# Substitutions in a nanobody against a streptococcal ABC transporter ATP binding protein

The target was an ABC transporter ATP binding protein from Streptococcus.

Target sequence: MVVLGGQDLIGRSYISLSQGEKQLLLIARSLMEKPELLILDEATSGLDLFARERLLDQIGKITQMNQAPTILYVTHHVEEITAAMDHVLLLKEGQIIAQGPKKEIFQKEVMDRFYPQPVELIELGEDRYFIKVEVRSS

Starting nanobody, numbered sequentially along the chain: EVQLQASGGGLVQAGGSLRLSCAASRSISGFLMMGWYRQAPGKQRELVASILLDDGTHYPDSVKGRFAISRDNAENTVYLQMNSLKPEDTAVYYCNTFDSDLEEFWGQGTQVTVSS

The predicted pose of the binder on its target:
């Protein structure tokens, strides 16, 4: 038997926020000051797949705002780089490995220099990419 | 598609009080932030109060201790209680929100005039 809904509704305070809601709250607070630059550092950390994708969609909406800030999105995960993001800087141990337009950076040769093992770079369409570790049969 | 209606402005003497209201066209219970900005002639719009989803509040030093923001989720309304008003508080006051999807909405302004 699966029990759905109603979990701790009476005891839940308005301060009990999901991790995704906490990230959105931090972003909203930053936007209140009307910045020219918004830095989002590991904003999806701790989120499940669906919460991550929702947050990425919402971040993309920032680029559509009147007087939208420039966004610097910092991540370990290539799959988080959406169509709304058009330039990439690869940083490893404090050094720039490559920088430029997304399509110039997302090349197998560049990815193989950036990652500790050879990787397969998979384009998912709609300007999204996925990294698969190349595994050799022994 | 959230409509915000600010009201409660007017003329008041220095030292007086006003309470501004910002009524939303839909539920505010999930909004990430609701706030009040003001803009005096020839100046940039500035934040004067905010209340977050976790009920955290923020005020700049120029109004801290004199202004208080609150919300009433049942009435879909955010209030700004302004006490000990000074002539330099004269401005058009705007309410603003970021909804649960980070969409930003602004209300129409309400004029506050503080006479010396």
């Amino acid at each position: 038997m699966v029990v759905l809904g109603g979990q701790d509704l009476i005891g839940r305070s308005y301060i009990s926020l999901s991790q995704g809601e906490k990230q959105l709250l931090l972003i909203a607070r930053s936007l209140m000051e009307k910045p020219e630059l918004l830095i989002l550092d590991e904003a999806t950390s701790g989120l499940d797949l669906f919460a991550r994708e929702r947050l990425l969609d919402q971040i993309g909406k920032i680029t559509q705002m009147n007087q939208a800030p420039t966004i610097l999105y910092v991540t370990h995960h290539v799959e988080e780089i959406t169509a709304a993001m058009d330039h990439v800087l690869l940083l490893k141990e404090g050094q720039i490995i490559a920088q430029g337009p997304k399509k110039e950076i997302f090349q197998k040769e560049v990815m193989d220099r950036f990652y500790p093992q050879p990787v397969e770079l998979i384009e998912l369409g709609e300007d999204r990419y996925f990294i698969k570790v190349e595994v050799r049969s022994s | 598609e959230v409509q915000l209606q600010a009201s409660g402005g007017g003329l008041v003497q220095a030292g007086g009080s006003l309470r501004l209201s910002c009524a939303a066209s839909r539920s505010i219970s999930g909004f990430l932030m609701m706030g009040w900005y003001r803009q005096a002639p020839g100046k940039q719009r500035e934040l004067v109060a905010s209340i977050l989803l976790d009920d955290g509040t923020h005020y700049p030093d120029s109004v801290k201790g004199r202004f208080a923001i609150s919300r009433d989720n049942a009435e879909n309304t955010v209030y700004l209680q302004m006490n000990s008003l000074k002539p330099e508080d004269t401005a058009v006051y705007y309410c603003n929100t970021f909804d649960s999807d980070l969409e930003e909405f602004w209300g129409q302004g309400t004029q506050v005039t503080v006479s010396s």

All structures and binding outcomes described here were computed, not measured.

1. The first mutant, F31L with L52M, gave a predicted gain and became the parent for further substitutions. In CDR2, methionine kept leucine's contact with target L25 and also reached target R29, while binder D101 lost its hydrogen bond to target Q58. Position 31 made no stable contact in either form, though its contribution could not be excluded.

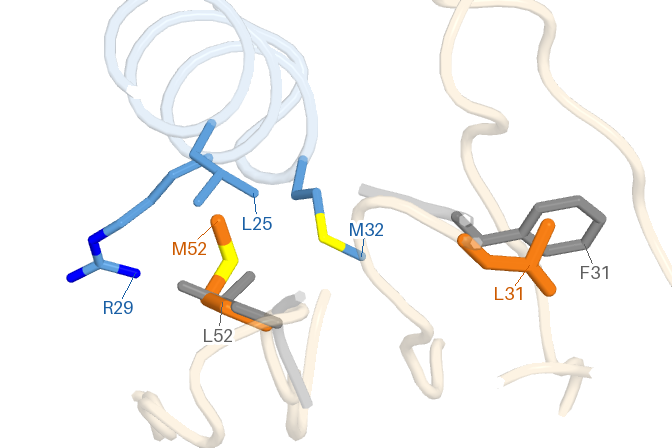
L52M and F31L with target L25, R29 and M32, showing old side chains in gray, new ones in orange and target residues in blue. The close-ups each come from a single predicted structure, whose polar contacts are dashed; a bond that most other predictions lack is treated as absent in the text.

2. Pairing D101E with L102M in CDR3 brought a predicted loss. Glutamate kept the salt bridge to target R54 and added one to target K61, but sat near the like-charged target D57. Methionine dropped leucine's contact with target I27. Repulsion or poorer packing may have outweighed the extra charge pairing.

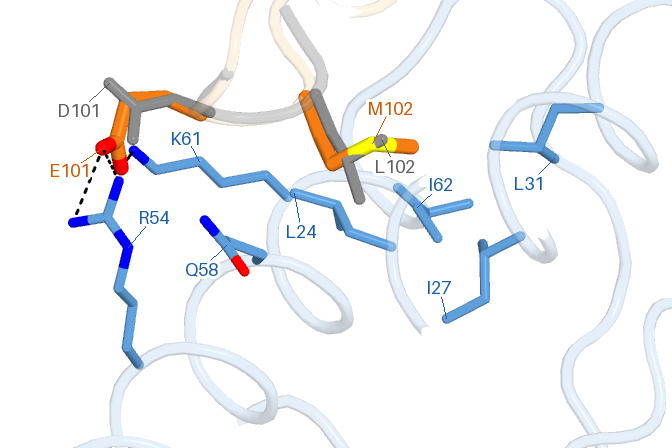
L102M and D101E with target I27, R54, Q58 and K61.

3. L53F with D101A produced a large predicted loss. In the parent, L53 lay against target L25 and D101 formed a salt bridge with target R54. Alanine cannot make that bridge, but the mutant could not be placed reliably on the target, leaving the cause uncertain.

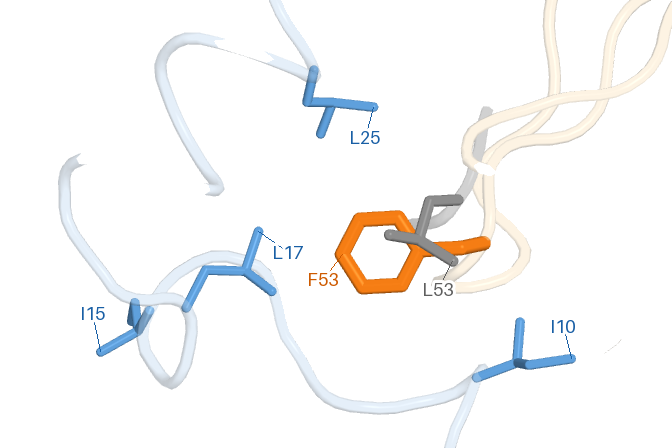
L53F with target I10, I15, L17 and L25.

4. A predicted loss followed H58Y with N96R. Histidine had packed against target R29 and hydrogen-bonded to it, whereas tyrosine only grazed it. Arginine made glancing contacts around target K34, and binder E104 lost its salt bridge to that lysine. A positive charge may have been unwelcome there.

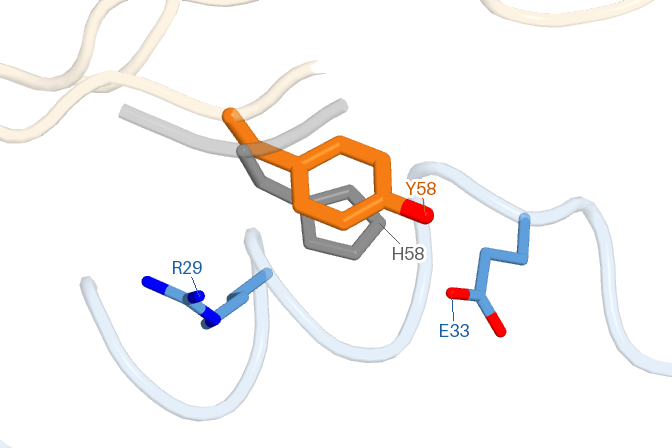
H58Y with target R29 and E33.

5. The mutant carrying S50N and L53V showed a large predicted loss. The parent's S50 had rested on target M32, and its L53 on target L25. Asparagine may have been too bulky or valine too short, but no dependable binding geometry emerged to check either idea.

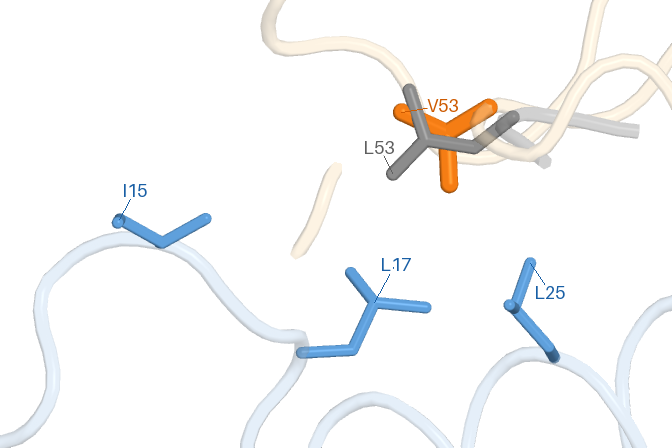
L53V with target I15, L17 and L25.

6. M33A with the reversion M52L yielded a predicted gain, and both were carried forward. Alanine, in CDR1, still touched target M32, suggesting that a long side chain was unnecessary. Leucine retained contact with target R29 but not target L25, and binder E103 gained a salt bridge to target K61. Neither substitution was tested alone.

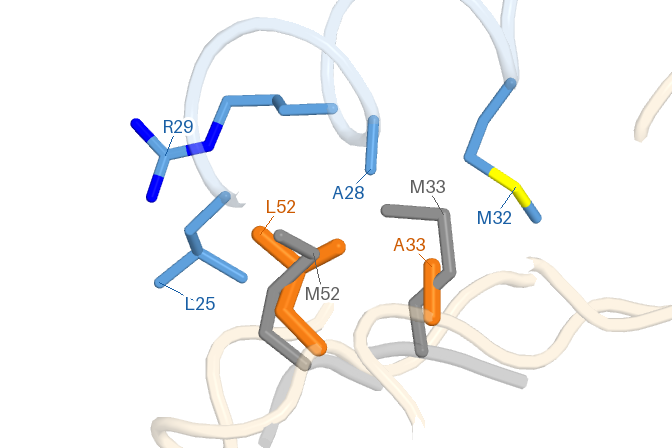
M52L and M33A with target L25, A28, R29 and M32.

7. Introducing L32E and L53D led to a predicted loss. Binder L32 had covered target L24 and A28, and glutamate kept only the first contact. Aspartate, like the leucine it replaced, merely brushed target L25. Charged side chains are costly to strip of water and probably suited this nonpolar helix face poorly.

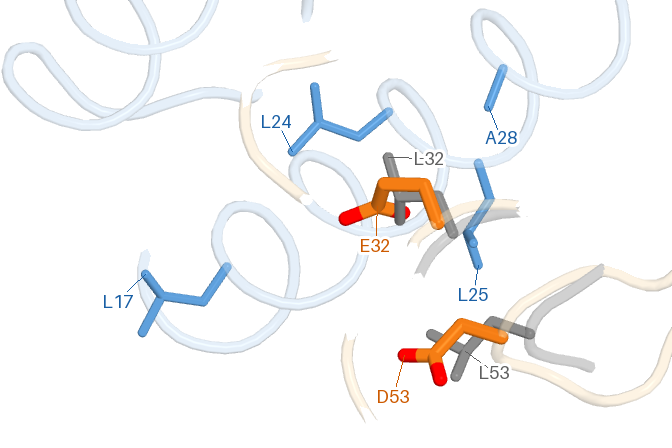
L32E and L53D with target L17, L24, L25 and A28.

8. L52M with L53I left the prediction essentially unchanged, so the parent was kept. Methionine added target L25 and A28 to the existing contact with target R29, and isoleucine settled more firmly on target L25. The extra packing brought no evident benefit.

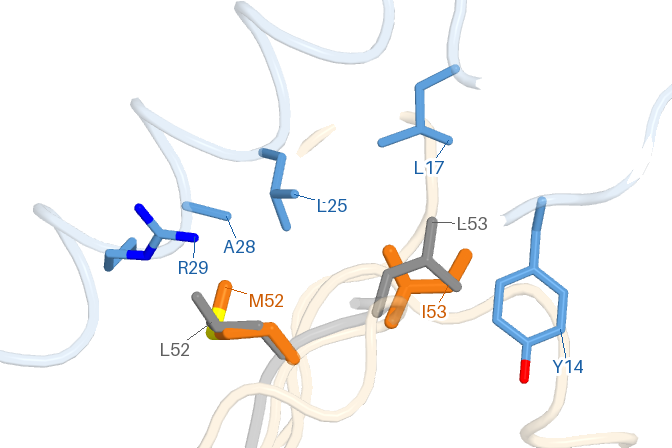
L52M and L53I with target L17, L25, A28 and R29.

9. Combining L52M with H58D made little predicted difference, and the parent stayed. Methionine again spread across target L25, A28 and R29. Aspartate replaced histidine's hydrogen bond to target E33 with a close approach of two negative charges. The effects may have cancelled, or both may have been small.

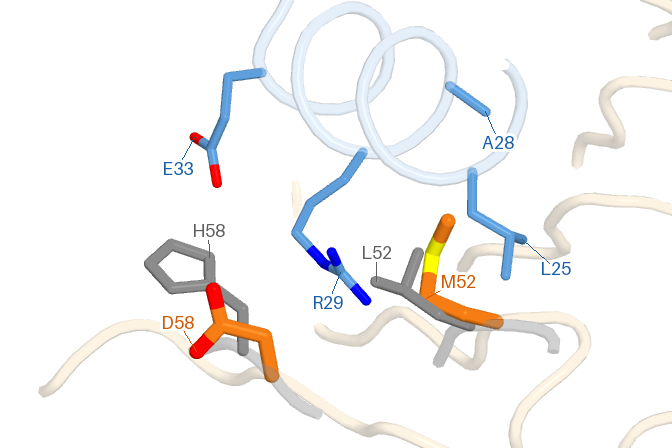
L52M and H58D with target L25, A28, R29 and E33.

10. A large predicted loss came from E103G with E104Q. These CDR3 glutamates had formed salt bridges with target K61 and K34, respectively. Glycine made no lasting contact and glutamine only skimmed target M65, suggesting that at least one charge pair mattered, although glycine may also have loosened the loop.

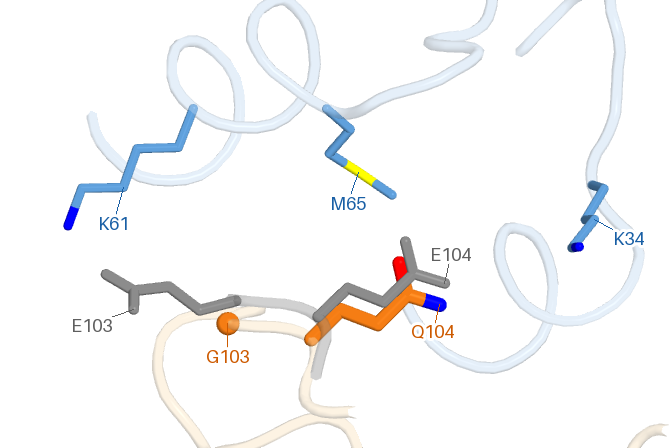
E104Q and E103G with target K34, K61 and M65.

11. L52Y with D101L was predicted to be about neutral and was not retained. Tyrosine extended the packing from target R29 to target L25 and M32. Leucine gave up aspartate's hydrogen bond to target Q58, and binder L102 also lost contact with that glutamine. An acid at 101 appeared dispensable in this combination.

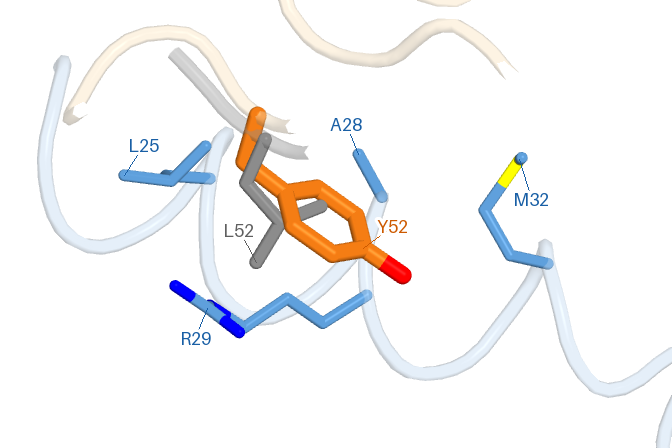
L52Y with target L25, A28, R29 and M32.

12. Together, G35N, D54A and S100F caused a large predicted loss. Asparagine pressed against target M32 while binder A33, Y37 and L47 lost their packing on it, which suggested crowding where glycine had left room. Alanine gave up aspartate's contact with target L25. Position 100 kept its backbone hydrogen bond to target Q58.

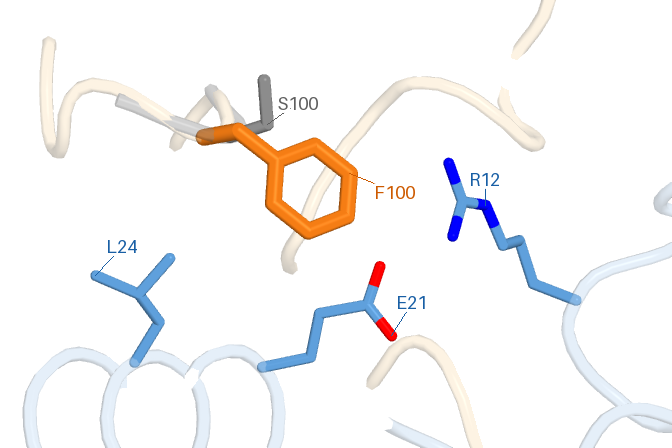
S100F with target R12, E21 and L24.

13. For L32G with S100V, the predicted loss was large. Glycine had no side chain to replace leucine on target L24 and A28, plausibly leaving a gap. The backbone hydrogen bond at 100 moved from target Q58 to target R54, and binder E103 lost its bridge to target K61.

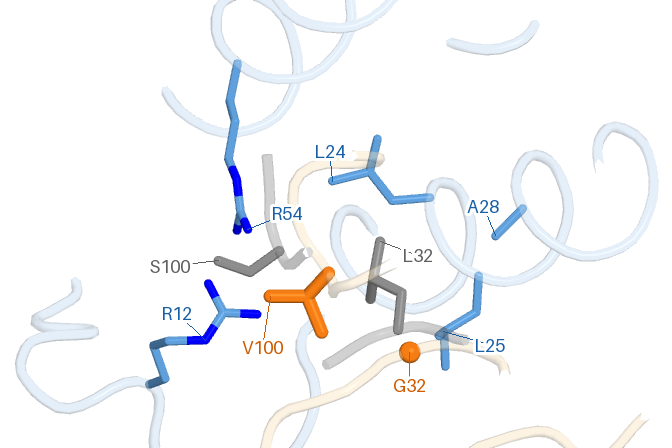
S100V and L32G with target L24, L25, A28 and R54.

14. L52I with S100V also gave a large predicted loss. Isoleucine kept contact with target R29 and added target L25, which binder D54 released. Valine preserved the backbone hydrogen bond to target Q58. These modest changes did not explain the size of the loss.

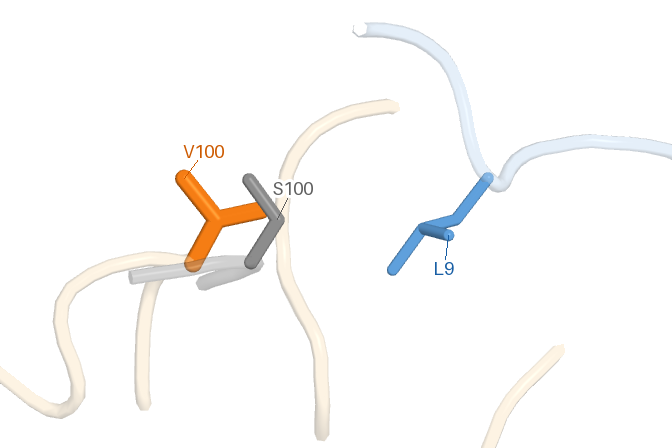
S100V with target L9.

15. S29P, L53I and N96Y delivered a predicted gain, and this mutant became the parent. Asparagine had only grazed target M32 and K34, whereas tyrosine packed against both and hydrogen-bonded to the lysine, a plausible benefit of its ring and hydroxyl. Isoleucine rested on target L25, and proline made no persistent contact. Elsewhere in CDR3, F98 gained contact with target A28, D101 paired with target K61, and L102 left target L24, I27 and A28. Because L53I had appeared in a neutral mutant, tyrosine seemed the likelier contributor, though it was not isolated.

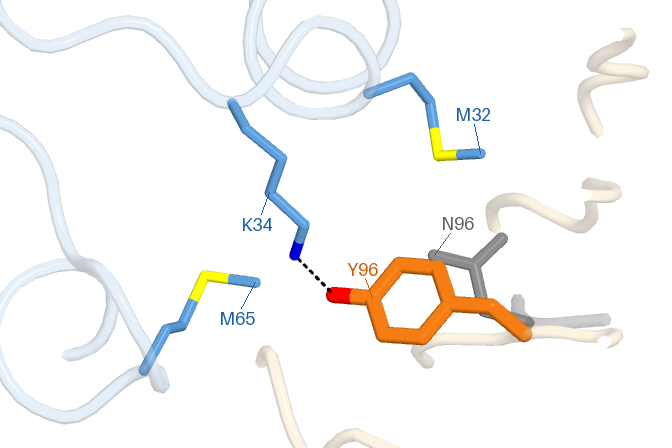
N96Y with target M32, K34 and M65.

16. G56I with Y96Q resulted in a large predicted loss. Glutamine lost tyrosine's hydrogen bond and scarcely reached target M32 and K34, while isoleucine added only a faint contact with target R29. The nanobody shifted, and its L52 and F98 left target A28, consistent with tyrosine having helped to anchor it.

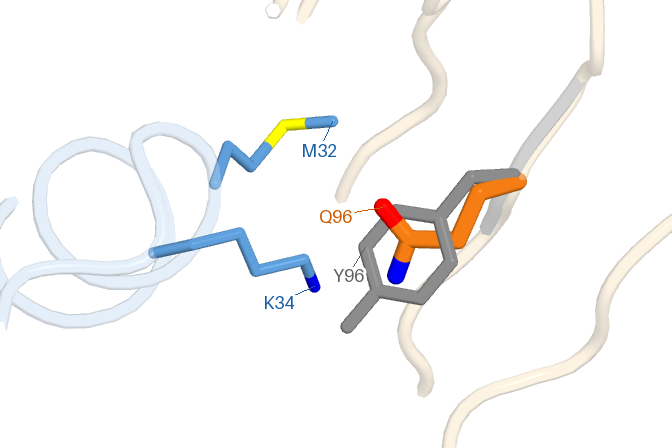
Y96Q with target M32 and K34, the old binder superimposed on the new pose.

17. With S50I and Y96W came a large predicted loss. Serine and tyrosine had both touched target M32, so enlarging both may have overfilled that space. Tryptophan also lacks tyrosine's hydroxyl. No trustworthy complex was modelled, so these explanations remained tentative.

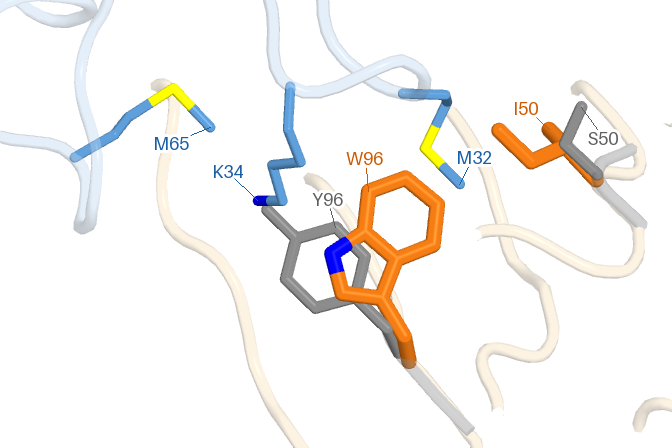
Y96W and S50I with target M32, K34 and M65, the mutant superimposed on the parent's pose.

18. L32V with G35F incurred a large predicted loss. Leucine had spanned target L24, L25 and A28, and glycine had lain just beside target M32. The mutant's placement was too uncertain to assign contacts, but valine's shorter reach and phenylalanine's bulk were both plausible causes.

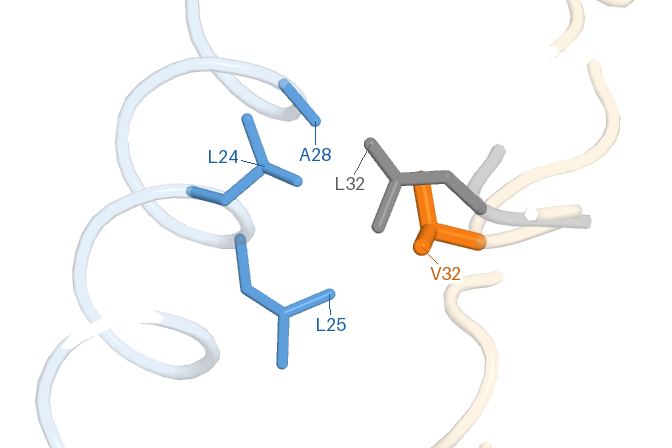
L32V with target L24, L25 and A28, the mutant superimposed on the parent's pose.

The best design overall was mutant 15, which differed from the start by S29P, F31L, M33A, L53I and N96Y. It showed a large predicted gain over the starting nanobody, with a confidently modelled interface.

Final sequence: EVQLQASGGGLVQAGGSLRLSCAASRSIPGLLAMGWYRQAPGKQRELVASILIDDGTHYPDSVKGRFAISRDNAENTVYLQMNSLKPEDTAVYYCYTFDSDLEEFWGQGTQVTVSS

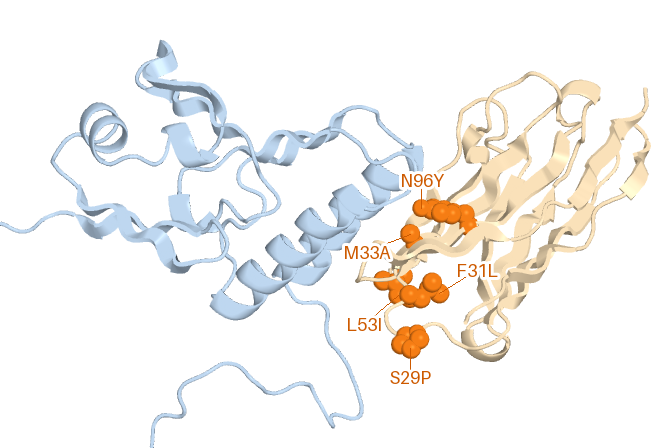
The final complex, with the target pale blue, the binder pale orange and side chains that differ from the start as orange spheres.

The predictions favored nonpolar cover for target L24, L25 and A28, supplied by binder L32, L52, I53 and F98, with methionine or tyrosine also tolerated at 52. Around target M32, they favored small binder residues (A33, G35 and S50) beside larger ones (Y37, L47, Y96 and F98), with Y96 also hydrogen-bonding to target K34. Binder L102 provided further packing against target I62 and M65.

They also favored acids facing the target's positive charges: binder D54 with target R29, binder D101 with target R54 and K61, and binder E104 with target K34. Disfavored mutants shortened or charged binder position 32, enlarged 35, 50 or 100, replaced Y96, or neutralized both E103 and E104. Since every mutant combined substitutions, these preferences at individual positions remained inferences.